The target is a phosphoribosyltransferase domain-containing protein from Spirochaetota, possibly just one domain of it: MKDADNFQEISLDEMMNRIKTLVPDSFDMVVAIARGGILPGYLIAKFLDIPLEIIHLNLRNDSHQQIRNEPLLLKPVDFEFTNKRIILTDDVSNTGLTMGKARKILQNCLITTIAISGNADISLFGPHDRCIHWPWSK

The starting binder is a nanobody of 117 residues: QVQLVESGGGLVQAGGSLRLSCAASGITVSDYSMAWYRQDPGKQRALVARIFTSGRLYYDDSVKGRFTISRDNAKNTVHLQMNSLKPEDTAVYYCNAQMPRTPDQYWGQGTQVTVSS

In silico complex, binder last:
Amino acid sequence: MKDADNFQEISLDEMMNRIKTLVPDSFDMVVAIARGGILPGYLIAKFLDIPLEIIHLNLRNDSHQQIRNEPLLLKPVDFEFTNKRIILTDDVSNTGLTMGKARKILQNCLITTIAISGNADISLFGPHDRCIHWPWSK
Amino acid sequence: QVQLVESGGGLVQAGGSLRLSCAASGITVSDYSMAWYRQDPGKQRALVARIFTSGRLYYDDSVKGRFTISRDNAKNTVHLQMNSLKPEDTAVYYCNAQMPRTPDQYWGQGTQVTVSS
Repeated sequence: MKDADNFQEISLDEMMNRIKTLVPDSFDMVVAIARGGILPGYLIAKFLDIPLEIIHLNLRNDSHQQIRNEPLLLKPVDFEFTNKRIILTDDVSNTGLTMGKARKILQNCLITTIAISGNADISLFGPHDRCIHWPWSK
Repeated sequence: QVQLVESGGGLVQAGGSLRLSCAASGITVSDYSMAWYRQDPGKQRALVARIFTSGRLYYDDSVKGRFTISRDNAKNTVHLQMNSLKPEDTAVYYCNAQMPRTPDQYWGQGTQVTVSS
């Protein structure tokens, strides 16, 4: 874990500073992809003073039981999103599969994607961070 | 082309007041989310106050009740009224303009605020 794992420990204060600096205004709501998107989504929604909603997507974790290449919507979307300007959040977006599925479900709205790291319209800690230690993942 | 020019900084005794001004050119301040940031030596810039395009206001907890951000659309300026100043308020203050829905931002050159005890 030492030299071979270039861990970068990130505090909640640092997270909030990145949100305050990088996240633009003029959105109607945040939609967080459960589960990893909920905390960054909440912090963004609170900063912008806009509602938070959750979309429940599951991509059978790569850890062992990946039997599909596409995320599964676990329950129907139960909030109004048509003609809305939406921030869609996740913690890490490497392949973009989960955010891509969410975009297909949330049609007829303007979506800006935000991830803590990885491939998104806004990446709080950049697409190149390899090992980030999240305070909530312990 | 876009320029933000801060003024109004200086030396003031604790308990005093200063009014910072940010004159904008190349943009219309009502179309942007306008903010004041501060920077301490060796640290990253930190948000102090923001006036969103909607007119909603945000203040850092350390300045709530003492600072007021405002926008004068006729003069294309943004102000930070700084009251009840403390030595901890000593920093370089920067004007910031951020476009709605995009992370594009513009910065001024900064103005020094020094609060003596």

The target site includes helical Lys20, Thr21, Phe47 and Leu48, a loop running from Val23 to Phe27, and nearby Asp49, Arg85 and Ile122. The nanobody meets it with CDR2, CDR3 and part of its framework. Numbering is sequential along each chain, not an antibody scheme.

All structures and binding effects here are computed, and none has been tested at the bench. Each candidate is compared with the parent sequence, the best design so far.

What does R56V/Y58N do in CDR2?

Result: It is predicted to weaken binding greatly. In the parent, Arg56 hydrogen-bonds to the backbone of target Phe47 and Leu48 and lies against Asp49, while Tyr58 hydrogen-bonds to target Lys20 and rests on Phe47. The shorter replacements probably cannot reach these partners, but the candidate has no reliable modelled pose to show this.

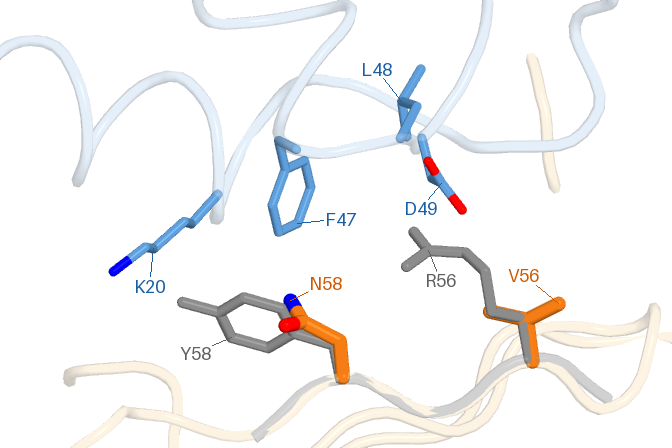
R56V/Y58N laid onto the parent's pose near target Lys20 and Phe47 to Asp49, with old side chains gray, new ones orange and target residues blue. Each close-up shows one of several predicted models, with close polar atoms joined by dashes; the discussion ignores those that don't recur across predictions.

How does P100I fare in CDR3?

Result: This swap is predicted to be strongly deleterious. Pro100 only grazes target Pro24, Asp25 and Ser26, and the candidate's placement is uncertain, so contacts explain little. Proline restricts the backbone and may hold CDR3 in shape.

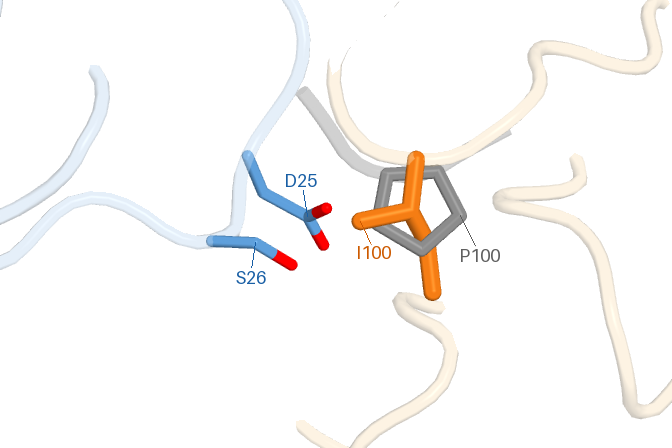
P100I beside target Asp25 and Ser26.

What about R101L, also in CDR3?

Result: The swap is predicted to strengthen binding. Arg101 makes a backbone-to-backbone hydrogen bond with target Asp25 and packs against Ser26 and Phe27, but its positive charge sits near target Arg85. Leucine keeps the bond and the packing, and adds contact with Arg85 and Leu110. The gain plausibly comes from exchanging repulsion for nonpolar contact. R101L joins the parent sequence.

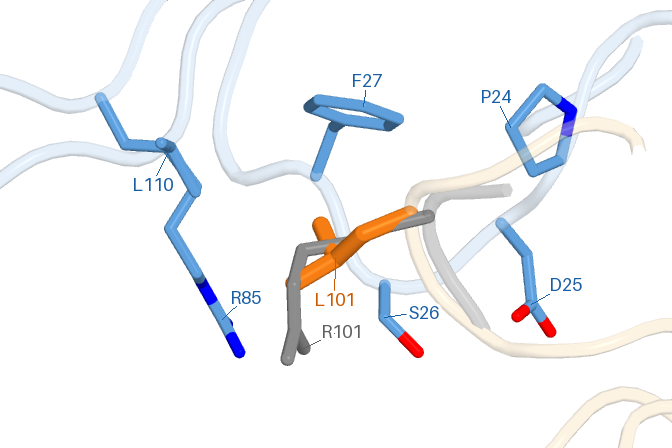
R101L among target Pro24 to Phe27, Arg85 and Leu110.

What follows from S33G/R56N, in CDR1 and CDR2?

Result: Binding is predicted to weaken. Position 33 just brushes target Asp25 as either serine or glycine. Asn56 loses arginine's hydrogen bonds to the backbone of target Phe47 and Leu48, and hardly meets Leu48 or Asp49. Binder Phe52 gains contact with Leu48, apparently too little to compensate. The lost bonds are the likelier cause, though neither swap is tested alone.

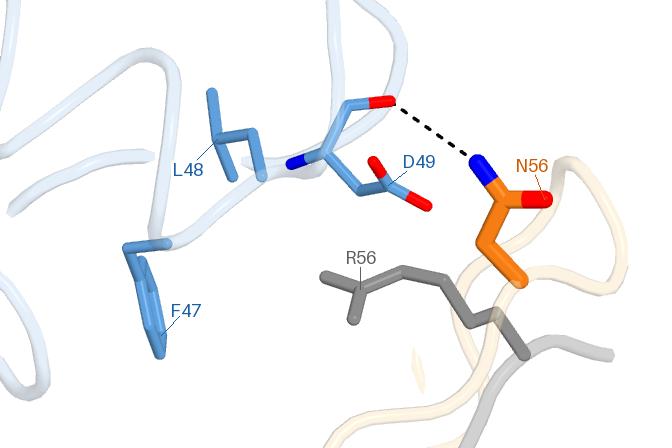
R56N beside target Phe47, Leu48 and Asp49.

How does CDR3 respond to L101V/P103Q?

Result: The pair is predicted to be highly deleterious. No trustworthy pose emerges, but valine may be too short to match Leu101's packing against target Phe27, Arg85 and Leu110. Glutamine, meanwhile, replaces a rigid proline resting on target Ile122 with a flexible, polar residue. Either could be responsible.

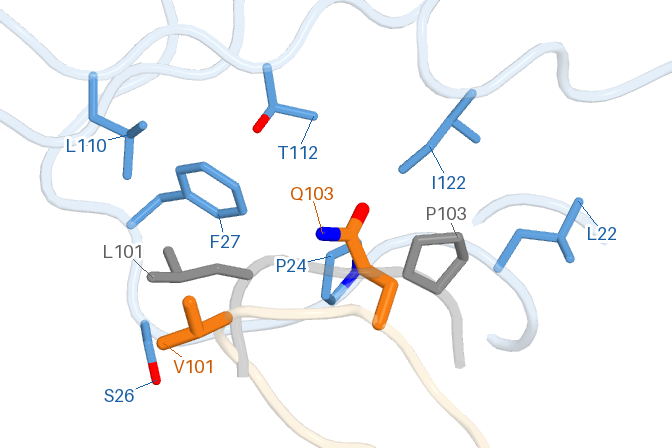
L101V/P103Q laid onto the parent's pose near target Phe27, Leu110 and Ile122.

What happens with Y58Q/Q98N, in CDR2 and CDR3?

Result: Predicted binding weakens sharply. Glutamine lacks the ring that Tyr58 sets against target Lys20 and Phe47. Gln98 hydrogen-bonds to the backbone of target Thr21 and packs on Pro24, and asparagine, one carbon shorter, may fall short. Both explanations are inferences, since the complex cannot be modelled with confidence.

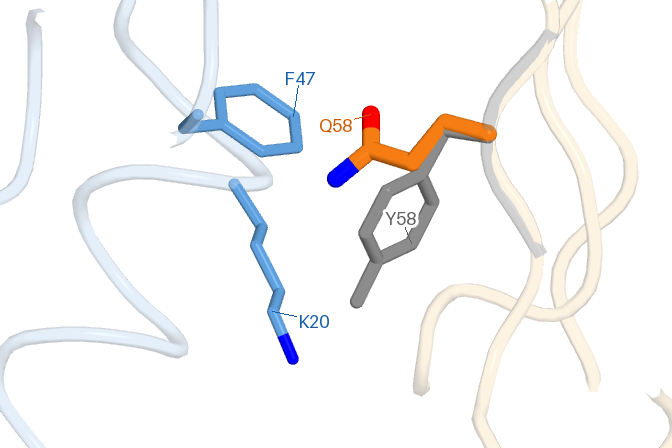
Y58Q laid onto the parent's pose beside target Lys20 and Phe47.

Where does Y58F/P100W lead?

Result: These swaps are predicted to weaken binding severely, and the pose is unresolved. Phenylalanine keeps the ring but lacks the hydroxyl for bonding to target Lys20. Tryptophan replaces Pro100, whose exchange for isoleucine is already costly, so this candidate cannot tell us what the hydroxyl is worth.

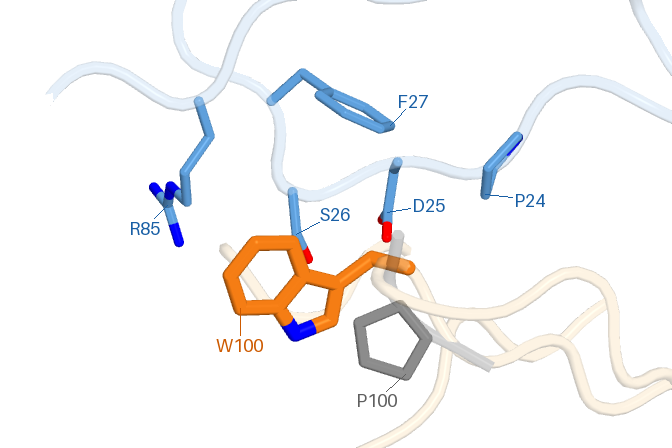
P100W laid onto the parent's pose near target Pro24 to Phe27 and Arg85.

What does Y58K do by itself?

Result: It is predicted to be strongly deleterious. With no dependable pose, the reason must be inferred: lysine gives up tyrosine's ring against target Phe47 and its hydrogen bond to Lys20, and may bring two positive charges together. Here the loss traces to position 58 alone.

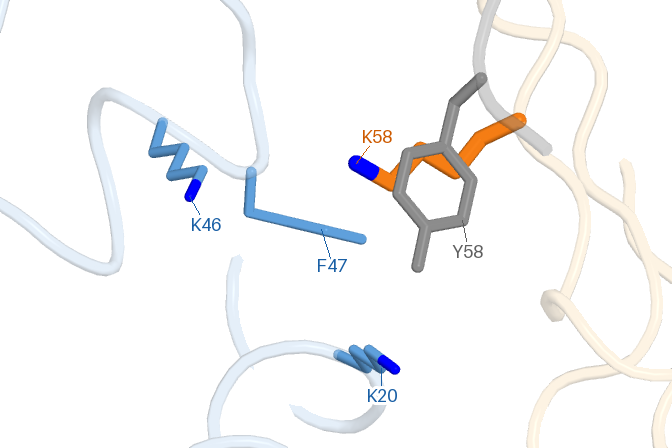
Y58K near target Lys20, Lys46 and Phe47.

How do the neighboring swaps P100I/L101Y fare?

Result: Binding is predicted to weaken greatly, with no convincing placement on the target. Tyrosine may be too bulky for leucine's spot by target Phe27 and Arg85, but P100I is damaging on its own and could account for the outcome.

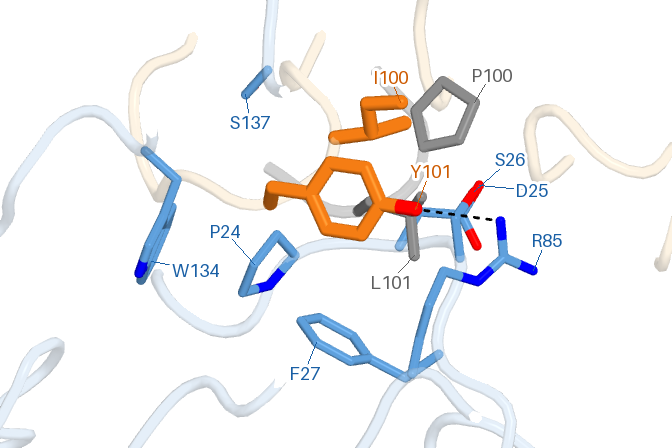
P100I/L101Y near target Pro24 to Phe27 and Arg85.

What is the effect of F52M/T53H in CDR2?

Result: The combination is predicted to be severely deleterious. In the parent, Phe52 packs against target Asp25 and Phe47. Thr53 hydrogen-bonds to Asp25 and Ser26 through its side chain, and to Asp25 through its backbone. A flexible methionine or a larger histidine could upset this fit, though the new contacts remain unknown.

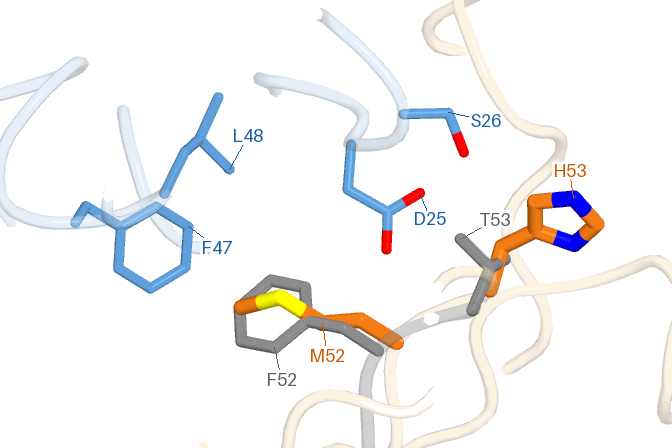
F52M/T53H beside target Asp25, Ser26, Phe47 and Leu48.

What comes of S33R/P100G?

Result: Predicted binding is far weaker, and no clear pose is found. Both original residues touch the target only lightly, near Asp25, so lost contacts say little. Arginine might crowd the interface, and glycine might loosen a loop that proline stiffens.

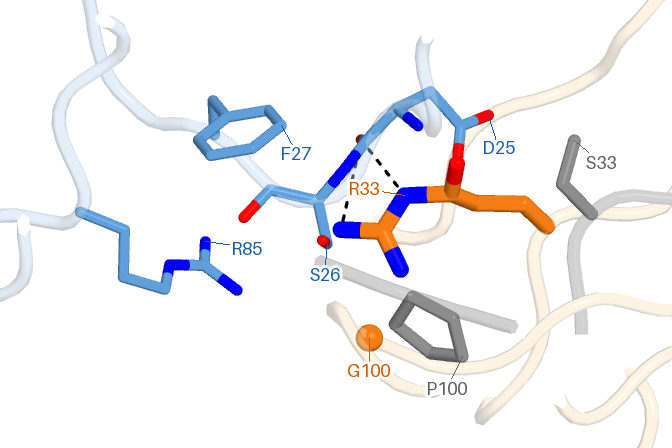
S33R/P100G near target Asp25, Ser26, Phe27 and Arg85.

And Y58I/Q105L, in CDR2 and CDR3?

Result: The pair is predicted to weaken binding substantially. The pose is uncertain, but neither new side chain can form hydrogen bonds. That would forfeit Tyr58's link to target Lys20 and Gln105's link to the backbone of target Thr21.

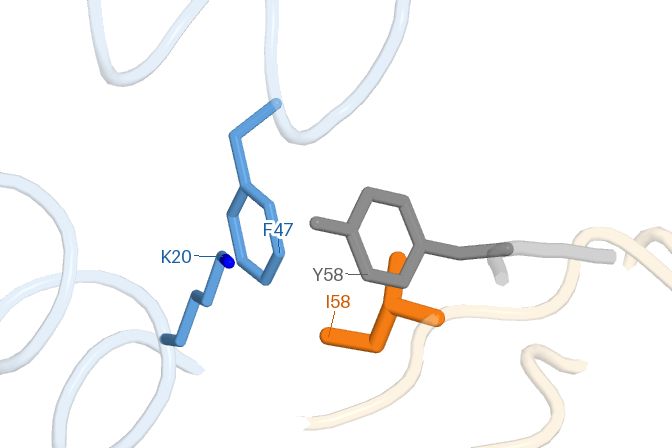
Y58I laid onto the parent's pose beside target Lys20 and Phe47.

What does R56K/Q98R bring?

Result: It is predicted to be highly deleterious, without a credible pose. Lysine retains Arg56's charge but not the forked guanidinium group that suits the backbone of target Phe47 and Leu48. Arginine at 98 brings bulk and charge near target Thr21 and Pro24. Their effects cannot be separated.

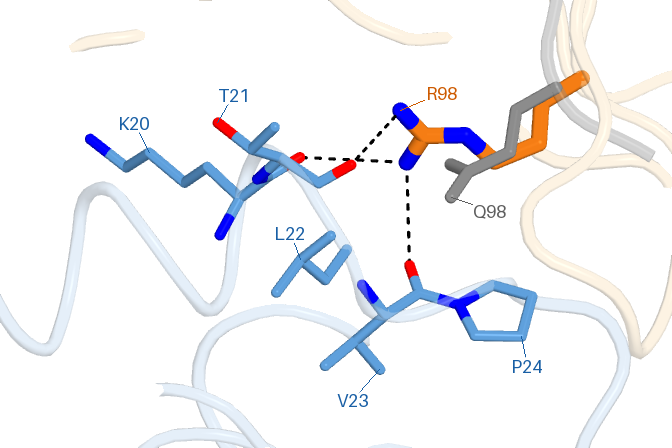
Q98R laid onto the parent's pose along target Lys20 to Pro24.

How does P100Y fare alone?

Result: The swap is predicted to weaken binding greatly, and the model cannot settle on a placement. Isoleucine, tryptophan, glycine and tyrosine at 100 all appear in much poorer candidates, isoleucine and tyrosine singly. That suggests proline's backbone shape matters more than its faint contact with the target loop.

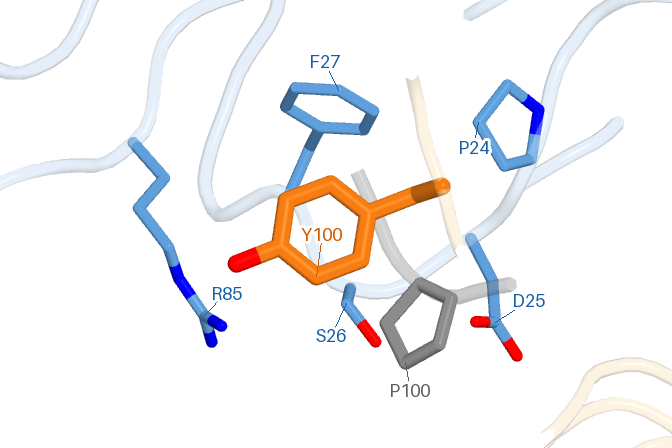
P100Y near target Pro24 to Phe27 and Arg85.

What do we get from Q98M/T102S in CDR3?

Result: The pair is predicted to be beneficial. Met98 gives up glutamine's hydrogen bond to target Thr21, but extends its packing from Pro24 to Leu22 and Val23, a nonpolar stretch that suits a flexible, hydrophobic side chain. Position 102 only skims Pro24 before and after. Methionine is thus the likelier contributor, although it is not tested alone. Both swaps are carried forward.

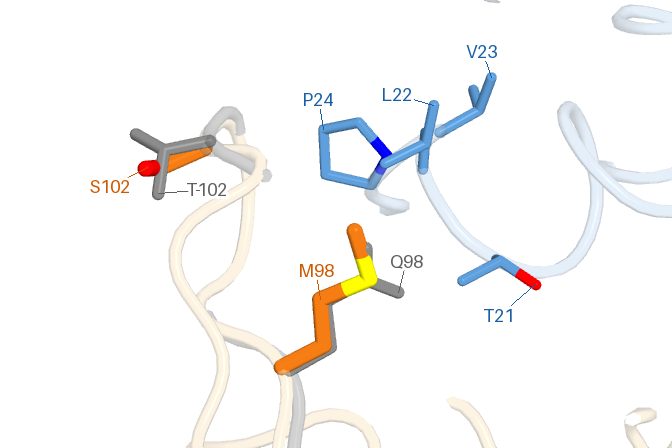
Q98M/T102S beside target Thr21 to Pro24.

The best design overall carries Q98M/R101L/T102S: QVQLVESGGGLVQAGGSLRLSCAASGITVSDYSMAWYRQDPGKQRALVARIFTSGRLYYDDSVKGRFTISRDNAKNTVHLQMNSLKPEDTAVYYCNAMMPLSPDQYWGQGTQVTVSS

It is predicted to bind far better than the starting nanobody, with moderate confidence in the modelled interface.

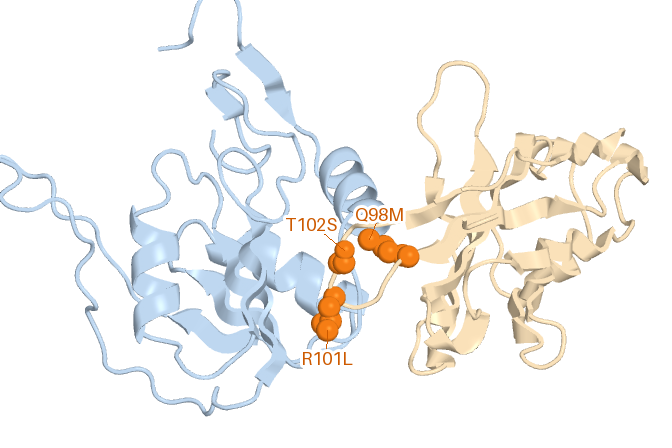
The final complex, with the target pale blue, the binder pale orange and side chains that differ from the start as orange spheres.

So what does this target want from a binder? In CDR3, the predictions favor leucine at 101, uncharged beside target Phe27 and Arg85, and methionine at 98 against target Leu22 to Pro24, the latter tested only alongside Ser102. They favor keeping Pro100, probably for loop shape.

In CDR2, they favor Tyr58, with a ring for target Phe47 and a hydroxyl for Lys20. Paired swaps also support keeping Arg56 to reach the backbone of target Phe47 and Leu48, aromatic Phe52 against Asp25 and Phe47, and small, polar Thr53 for Asp25 and Ser26. Similar evidence supports Pro103 on target Ile122 and Gln105 bonded to Thr21. Framework Tyr37, Gln44 and Leu47, never varied, complete the modelled interface at target Asn17, Lys20 and Phe47.

The predictions argue against positive charge next to target Arg85, replacing Pro100 or Tyr58 and, less certainly, shortening Arg56.